Residue swaps in a two-helix minibinder against ABC-three component system middle component 2

The target is ABC-three component system middle component 2 from Pseudomonadaceae; the sequence shown may be one domain of it. The binder is a minibinder of 68 residues. Structures here are modelled, and each verdict comes from a computed view of the interface, not from a measured affinity.

Target sequence: MEEVELSKSRMMLFNGPVETGIRSLVILNAAYPRLYDINELVWLDHLIVHSEDIGGPPSMHPKLPQRTGEVLVRRSLVQEGLSLMHRLGLISIEPSDTGVCYQATDDAHPLVNLLNTEYSQNLKSRAQWLADFMAPMSGAEIKKLVLTKIGNWEIEFQGDLAPEVTNYGL
Starting binder sequence: SVREALEFFIYTFDEKGAEIVEIIERQGERGPNSEFTIEEKRLLRAYMQMIKEAADRLIEAVEEAEAQ

Here is the predicted structure of the unmutated complex.
């Protein structure tokens, strides 16, 4: 019954490591000079195209059913994408109080400016919205938001979080 | 060169990505449960393959440069 409808939701838009790296670059460029760690970038990779999940503007991509292992695949793609963007000189790896973080370099902005279609302008707009939304939030607050709003995805990805952590108020 | 492969990927992704999104939006306008047409499926496969090939070319260029 639901297998027919799931075939359309199985379409993973732009889900290669280079495409994922470009999304991370757009996210980091909009948030400059903010540093994000790998976990935050994985959450932001989802949220930039699913902004309605946290009460934001209309989502750019259709919602996909959560699947076993899908979060782990996204983390792998983000890691590969960040590695590539770093090797290209478009992001830097920076130490911070919370560990290893990433930041856009001066070369990011000119490259991001080459993205000119309506889709890419919407992606940049969502990245800017995320940057503004996240600006007053710590990494811990972002994690709490994701756990509260996305639930199953966060629980599968963050297997060491106790359920009582998700009962913190907004 | 690496820079040429990077720019080729960016232009391919931007152009073909936009076409992919248009196809999906047209399908959604027909109804959320509608199927992609045969032509739409053909185009989606072709555009996604073009993006993948540009991505592979960039990765190969980076690896080749690093082997020098």
């Amino acid at each position: 019954m639901e297998e027919v409808e799931l075939s359309k939701s199985r379409m993973m838009l732009f889900n290669g490591p280079v495409e994922t790296g470009i999304r991370s670059l757009v996210i980091l460029n909009a948030a400059y000079p903010r540093l994000y760690d790998i976990n935050e970038l994985v959450w932001l990779d989802h949220l930039i195209v699913h902004s309605e999940d946290i009460g934001g503007p209309p989502s750019m991509h259709p919602k996909l059913p959560q699947r076993t292992g899908e979060v782990l695949v996204r983390r792998s793609l983000v890691q590969e994408g960040l590695s590539l963007m770093h090797r290209l000189g478009l992001i830097s790896i920076e130490p911070s109080d919370t560990g290893v973080c990433y930041q856009a370099t001066d070369d990011a902005h000119p490259l991001v400016n080459l993205l000119n279609t309506e889709y890419s302008q919407n992606l940049k707009s969502r990245a800017q919205w995320l940057a503004d939304f996240m600006a007053p939030m710590s990494g811990a607050e972002i994690k709490k938001l994701v756990l509260t709003k996305i639930g199953n995805w966060e629980i599968e990805f963050q297997g060491d979080l106790a359920p009582e952590v998700t009962n913190y108020g907004l | 060169s690496v820079r040429e492969a990077l720019e080729f990927f960016i232009y391919t992704f931007d152009e073909k990505g936009a076409e992919i999104v248009e196809i999906i939006e047209r399908q959604g306008e027909r109804g959320p449960n509608s199927e992609f047409t045969i032509e739409e499926k053909r185009l989606l496969r072709a555009y996604m393959q073009m993006i993948k090939e540009a991505a592979d070319r960039l990765i190969e260029a980076v690896e080749e440069a690093e082997a020098q």

The starting design lays two helices, joined by a loop, against the target. Along helix 1, the binder's L6, F9, I10 and F13 meet a largely greasy surface that includes the target's V18, I22, L88, L111 and L115. D14 hydrogen-bonds around the target's N116, T117 and S120, while A18, I20, V21 and I24 continue towards T117, F14, Y119, M11 and L13. In the loop, the backbones of P32 and N33 hydrogen-bond to the target's K8, and F36 rests on M11. Helix 2 adds I51, A55, L58, I59 and V62, which face E19, V18, L84, R87 and L88, and E66 forms a salt bridge with R87. Each step below is compared with the incumbent, the best design so far.

1. The first swap is F9R, in helix 1. F9 lies against the target's V18 and E19. Computed binding goes down sharply, and the incumbent stays. The variant is not placed with confidence, so R9 has no contacts to read. Arginine could in principle attract E19, but its charge probably suits the greasy V18 poorly.

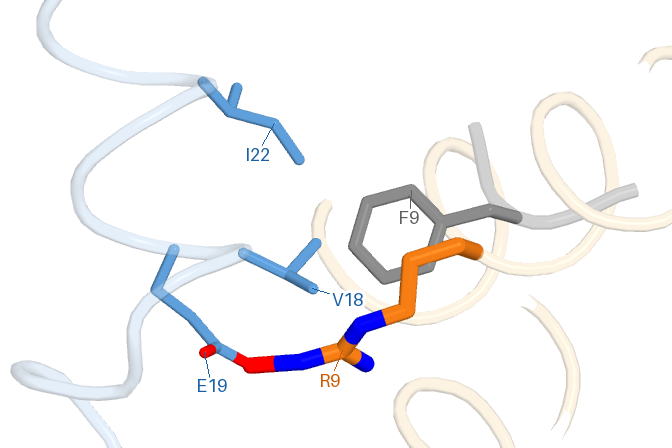
Close-up of F9R beside the target's V18, E19 and I22, with the old side chain gray, the new one orange and the target's residues blue. In every panel, a dashed line is a polar contact in that particular model; the text counts only contacts that most of the models share.

2. Three swaps come together: A18R and I20Q in helix 1, and E63D in helix 2. A18 touches the target's T117, I20 touches F14, and E63 only grazes R87. The trio is predicted to diminish binding greatly, and the incumbent is kept. R18 now reaches Y119, Q20 meets L13 and F14, and D63 gains a salt bridge with R87, while the binder's F13 loses the target's F14. Polar glutamine may suit F14 less well than isoleucine, but the three effects cannot be separated.

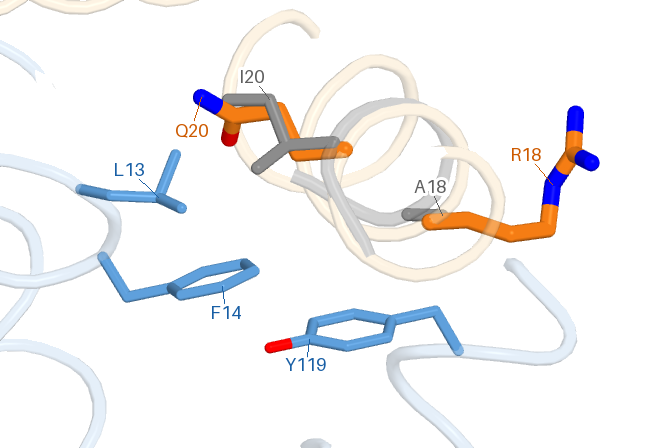
Close-up of I20Q and A18R near the target's L13, F14 and Y119, with the old binder laid onto the new pose.

3. This step joins L6A and F9L in helix 1 with E63L in helix 2. L6 rests on the target's L88 and L111, F9 on V18 and E19, and E63 makes slight contact with R87. Computed binding falls by a large margin, so the incumbent is unchanged. The model commits to no placement. Two of the swaps shrink greasy side chains and the third removes a charge near R87; any of these might contribute.

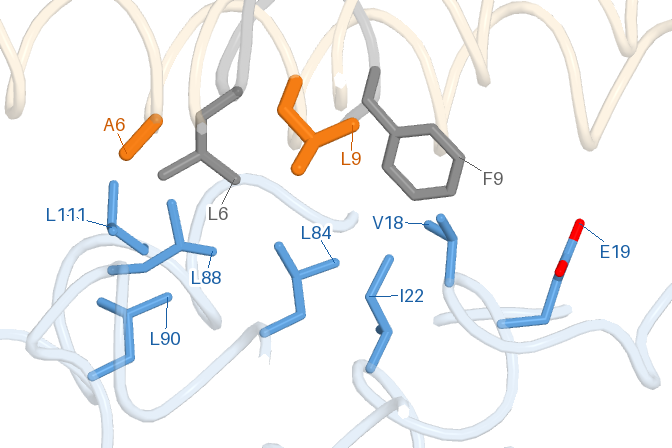
Close-up of F9L and L6A with the target's V18, E19, I22, L84, L88, L90 and L111.

4. N33Y changes the loop between the helices, where the backbone of N33 hydrogen-bonds to the target's K8. The swap is predicted to diminish binding strongly, and it is not carried forward. Y33 holds no lasting contact with the target. Since the lost bond came from the backbone, the bulky aromatic ring may act indirectly, by disturbing how the loop sits.

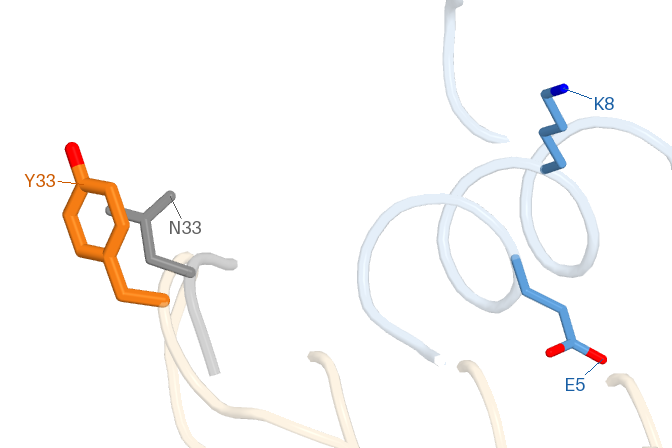
Close-up of N33Y near the target's E5 and K8.

5. I10E, D14M and A18K all fall in helix 1. I10 sits among the target's I22, L111, L114 and L115. D14 touches L115 and T117, and its side chain hydrogen-bonds to the backbone of N116 and T117 and to T117 and S120. A18 touches T117. Binding drops severely in the prediction, leaving the incumbent in place. No new contacts can be trusted. The trio puts a charge among leucines and takes one from a polar site, a plausible double mismatch, though neither part is isolated.

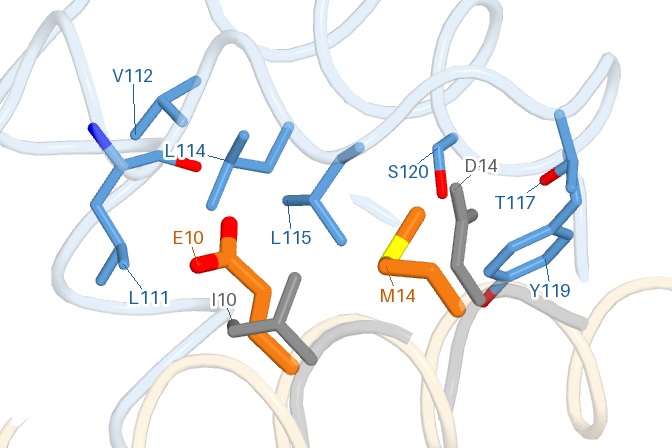
Close-up of D14M and I10E, laid onto the earlier design's pose, with the target's L111, V112, L114, L115, T117, Y119 and S120.

6. A55V enlarges a small side chain in helix 2, where A55 lies against the target's V18. Computed binding goes down heavily, and A55 remains. The variant has no reliable placement. Both residues are greasy, so size is the likelier issue: there may be little room here for anything beyond alanine.

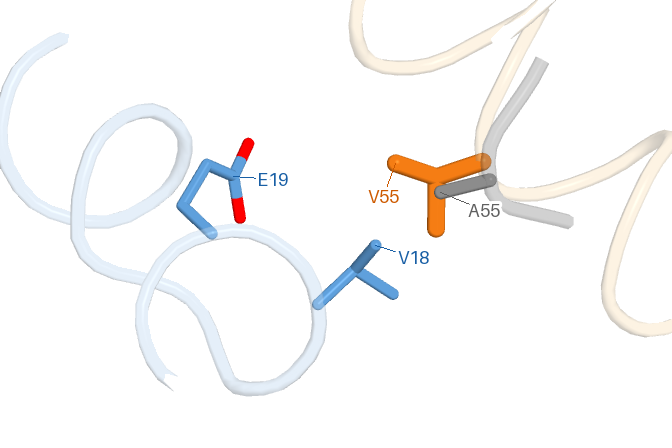
Close-up of A55V with the target's V18 and E19.

7. D14N, in helix 1, replaces an acid with its neutral amide. D14 touches the target's L115 and T117 and holds the hydrogen bonds to N116, T117 and S120. The swap is predicted to diminish binding by a wide margin; the incumbent stands. N14 cannot be placed dependably. As the two side chains are close in size and both polar, the result suggests that the negative charge itself matters.

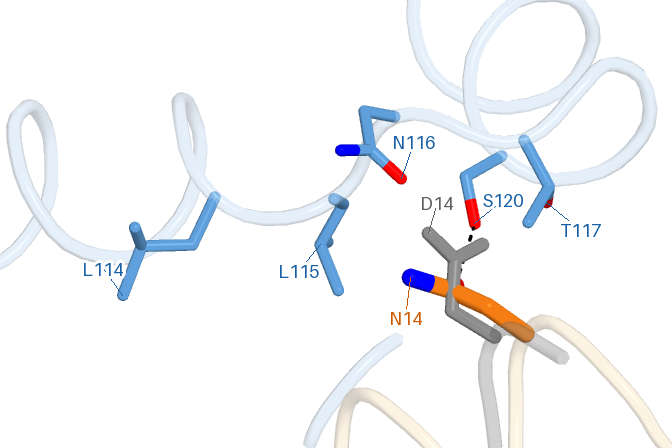
Close-up of D14N with the target's L114, L115, N116, T117 and S120.

8. Here E7D in helix 1, N33L in the loop and E63A in helix 2 are made at once. E7 brushes the target's L114, the backbone of N33 hydrogen-bonds to K8, and E63 lightly meets R87. Computed binding sinks far below that of the incumbent, which is retained. The pose is too uncertain to interpret. Greasy leucine may suit the loop poorly beside charged K8, but the other two swaps could share the blame.

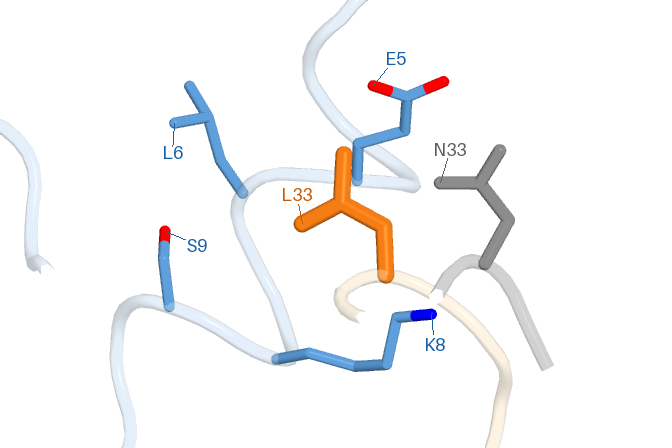
Close-up of N33L, laid onto the earlier design's pose, near the target's E5, L6, K8 and S9.

9. M48Q lies in helix 2, at a position where M48 has no lasting contact with the target. Computed binding goes up clearly, and M48Q joins the incumbent. Q48 shows no steady contact either, so the interface does not explain the gain. A polar side chain may simply be more at ease than methionine where little of the target covers it.

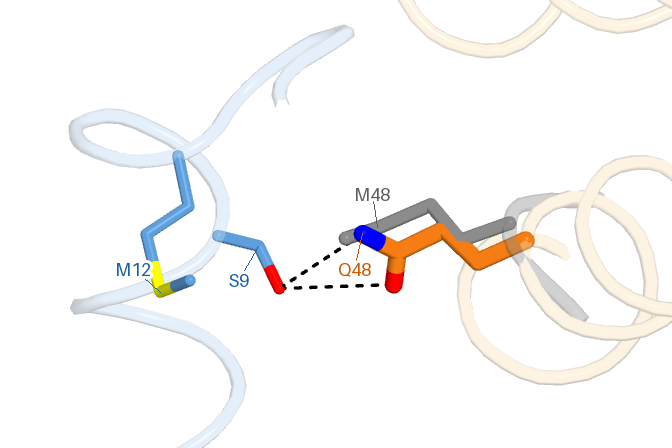
Close-up of M48Q near the target's S9 and M12.

10. S34A changes a loop residue that does not touch the target. Computed binding holds about level, and the incumbent keeps S34. A34 makes no contact either, which fits the lack of effect.

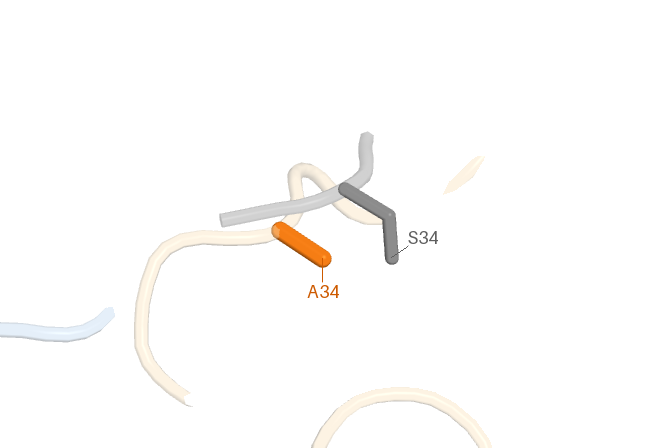
Close-up of S34A, with no target residue close enough to be drawn.

11. R3P sits near the start of helix 1, where R3 makes only marginal contact with the target's L111. The swap is predicted to diminish binding, and R3 stays. P3 has no lasting contact, while F9 gains I22. The small contact lost seems too little to account for the drop, so the cause remains open.

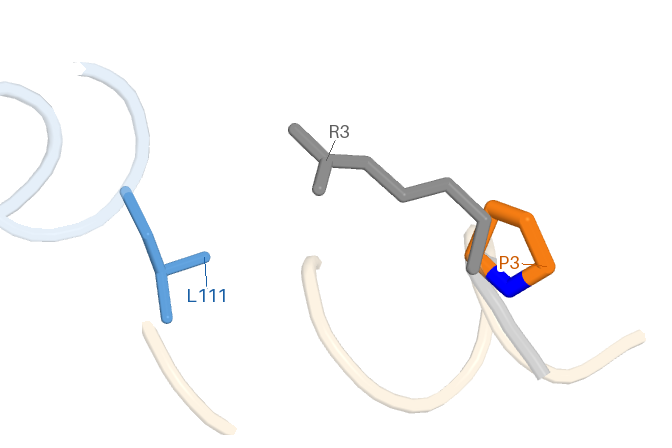
Close-up of R3P beside the target's L111.

12. L6I trades one greasy side chain for another of the same size but different shape. L6, in helix 1, rests on the target's L88 and L111. Computed binding goes down plainly, and the swap is dropped. I6 keeps L111 but loses L88, although F9 picks up I22. The branched isoleucine probably fills this spot less well than leucine.

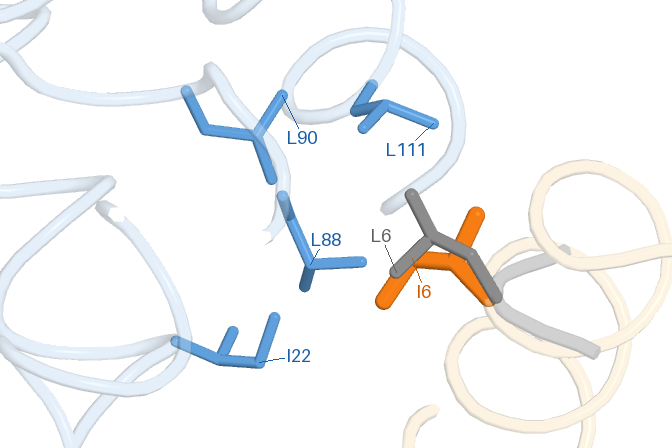
Close-up of L6I with the target's I22, L88, L90 and L111.

13. R45T is in helix 2, and R45 has no steady contact with the target. Binding is nonetheless predicted to fall steeply, and the incumbent is unchanged. T45 touches nothing on the target either. Elsewhere, F9 gains I22, I24 gains P62 and F36 gains the target's L6, while A18 loses T117 and I59 loses V18. These mixed shifts do not explain so large a loss.

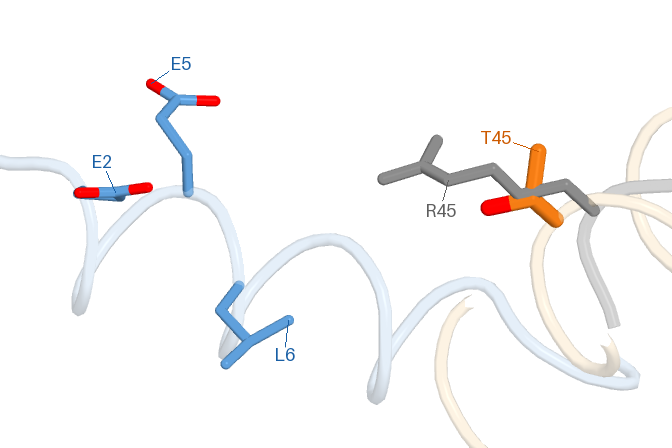
Close-up of R45T near the target's E2, E5 and L6.

14. I24F puts an aromatic ring near the end of helix 1, where I24 has slight contact with the target's L13. The swap is predicted to diminish binding, so I24 remains. F24 itself gains ground, meeting L13 and P62; F9 and F13 both reach I22, and F13 also reaches Y119. Yet A18 loses T117. The larger ring may cost more in fit than it earns in contact.

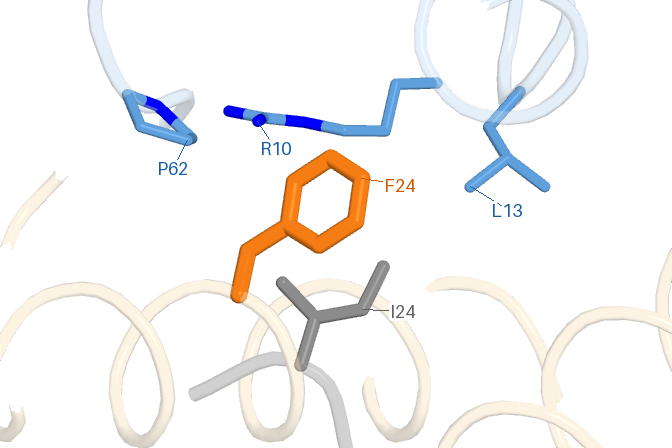
Close-up of I24F with the target's R10, L13 and P62.

15. G17A adds a single methyl group in helix 1, where G17 barely reaches the target's F14. It is predicted to boost binding clearly, and A17 enters the incumbent. A17 now rests on F14 and Y119, and the backbone of D14 gains a hydrogen bond to T117, although F13 gives up L115. A small greasy group plausibly suits the two aromatic residues.

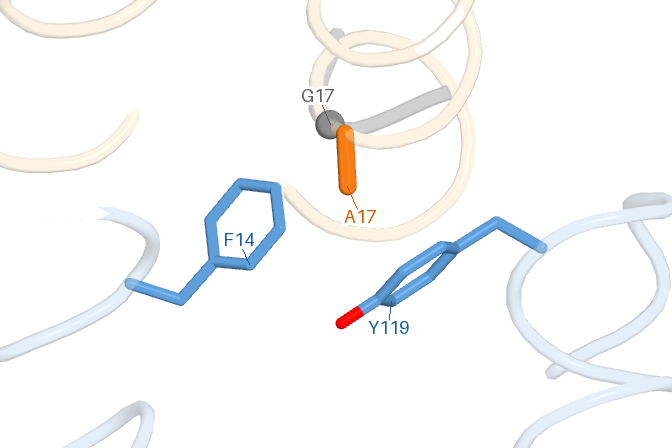
Close-up of G17A with the target's F14 and Y119.

16. F9Y, F13R and D14I are neighbouring swaps in helix 1. F9 touches the target's V18 and E19, F13 touches F14 and E19, and D14 touches L115 and T117 while keeping its hydrogen bonds to N116, T117 and S120. Computed binding collapses relative to the incumbent, which stays. The model gives no trustworthy pose. Replacing D14 with a greasy residue gives up charge at a polar site, a likely contributor, but the trio cannot be split.

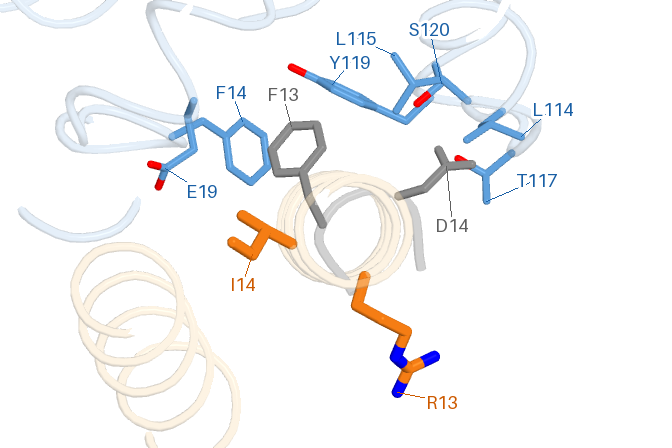
Close-up of F13R and D14I, laid onto the earlier design's pose, with the target's F14, E19, L114, L115, T117, Y119 and S120.

17. Q27H in helix 1 joins I59R and E66K in helix 2. Q27 has no steady contact, I59 rests on the target's V18, and E66 forms the salt bridge with R87. Together they are predicted to diminish binding markedly, and none is adopted. H27 still touches nothing. R59 keeps V18 and gains a salt bridge with E80, and E63 forms one with R87, but K66 now sets a positive charge close to R87. That repulsion is a reasonable suspect, not an isolated cause.

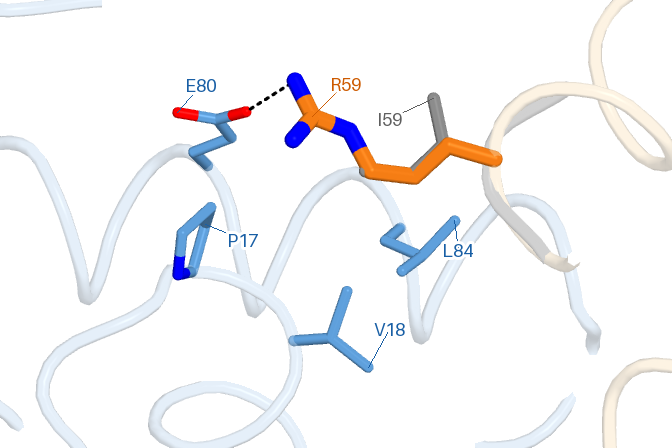
Close-up of I59R with the target's P17, V18, E80 and L84.

18. E7L, A18N and V21S are all in helix 1. E7 grazes the target's L114, A18 touches T117, and V21 touches F14 and Y119. As a set they are predicted to boost binding plainly, and all three are carried forward. N18 meets T117 and Y119, and its side chain hydrogen-bonds to the backbone of Y119. S21 keeps Y119 but not F14, L7 has only light contact with L111 and L114, F9 gains I22, and I10 loses L114. The new polar bond may help, though the gain belongs to the set.

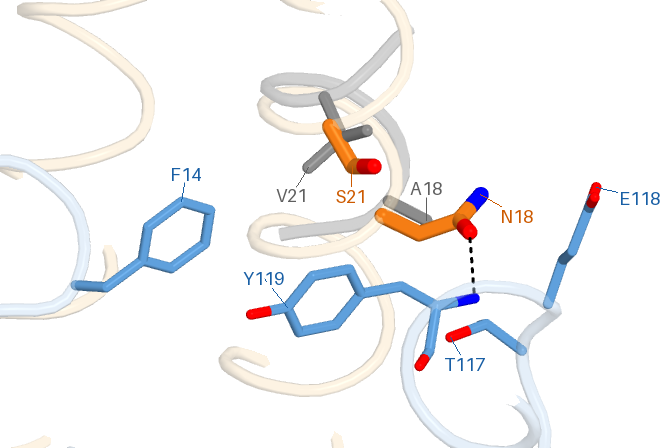
Close-up of A18N and V21S with the target's F14, T117, E118 and Y119.

19. L6F and N18Y in helix 1 are paired with L58E in helix 2. L6 rests on the target's L111, N18 touches T117 and Y119 and hydrogen-bonds to the backbone of Y119, and L58 rests on L88. Computed binding goes down drastically, and the incumbent is kept. No contacts of the variant can be relied on. A charge facing L88 is an obvious mismatch, but the two bulky aromatic swaps may matter as well.

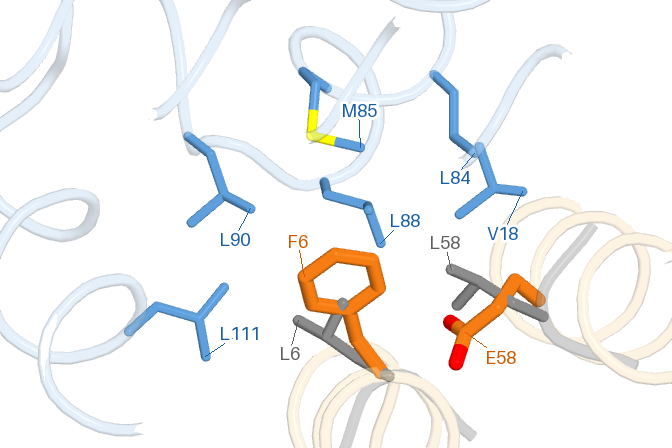
Close-up of L6F and L58E with the target's V18, L84, M85, L88, L90 and L111.

The best design is therefore the one reached at step 18. It carries E7L, G17A, A18N, V21S and M48Q, and its computed binding is far above that of the starting design.

Final binder sequence: SVREALLFFIYTFDEKANEISEIIERQGERGPNSEFTIEEKRLLRAYQQMIKEAADRLIEAVEEAEAQ

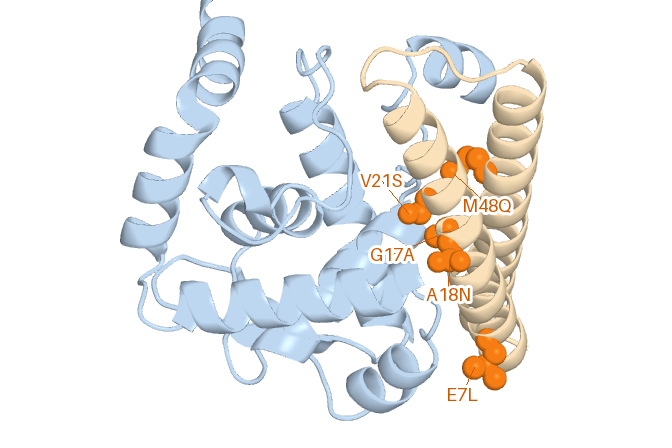
The whole final complex, with the target pale blue, the binder pale orange and the side chains that differ from the start shown as orange spheres.

What the predictions favor is a greasy two-helix face with a few well-placed polar groups. In helix 1, position 6 prefers leucine to isoleucine against L111, and position 9 wants phenylalanine rather than arginine against V18; other swaps at both positions also lose, but only in company. I10 and F13 are best left greasy, though their charged replacements were never tried alone. Position 14 calls for aspartate beside N116, T117 and S120: even asparagine falls well short. Alanine beats glycine at 17, near F14 and Y119. Asparagine at 18 belongs to a favorable set, whereas arginine, lysine and tyrosine appear only in losing ones. At 24, isoleucine is favored over phenylalanine, despite the ring's extra contacts.

In helix 2, position 55 should stay as small as alanine against V18. L58 and I59 supply greasy contacts to L88 and V18, and E66 offers R87 an opposite charge; the evidence against changing these three comes only from combined swaps. Glutamine is preferred to methionine at 48, while R3, N33 and R45 are better kept, for reasons the contacts leave partly or wholly unclear. The things to avoid are charge against the target's leucines and valine, loss of the acid at 14, extra bulk at 55, and the assumption that more contacts must mean stronger predicted binding.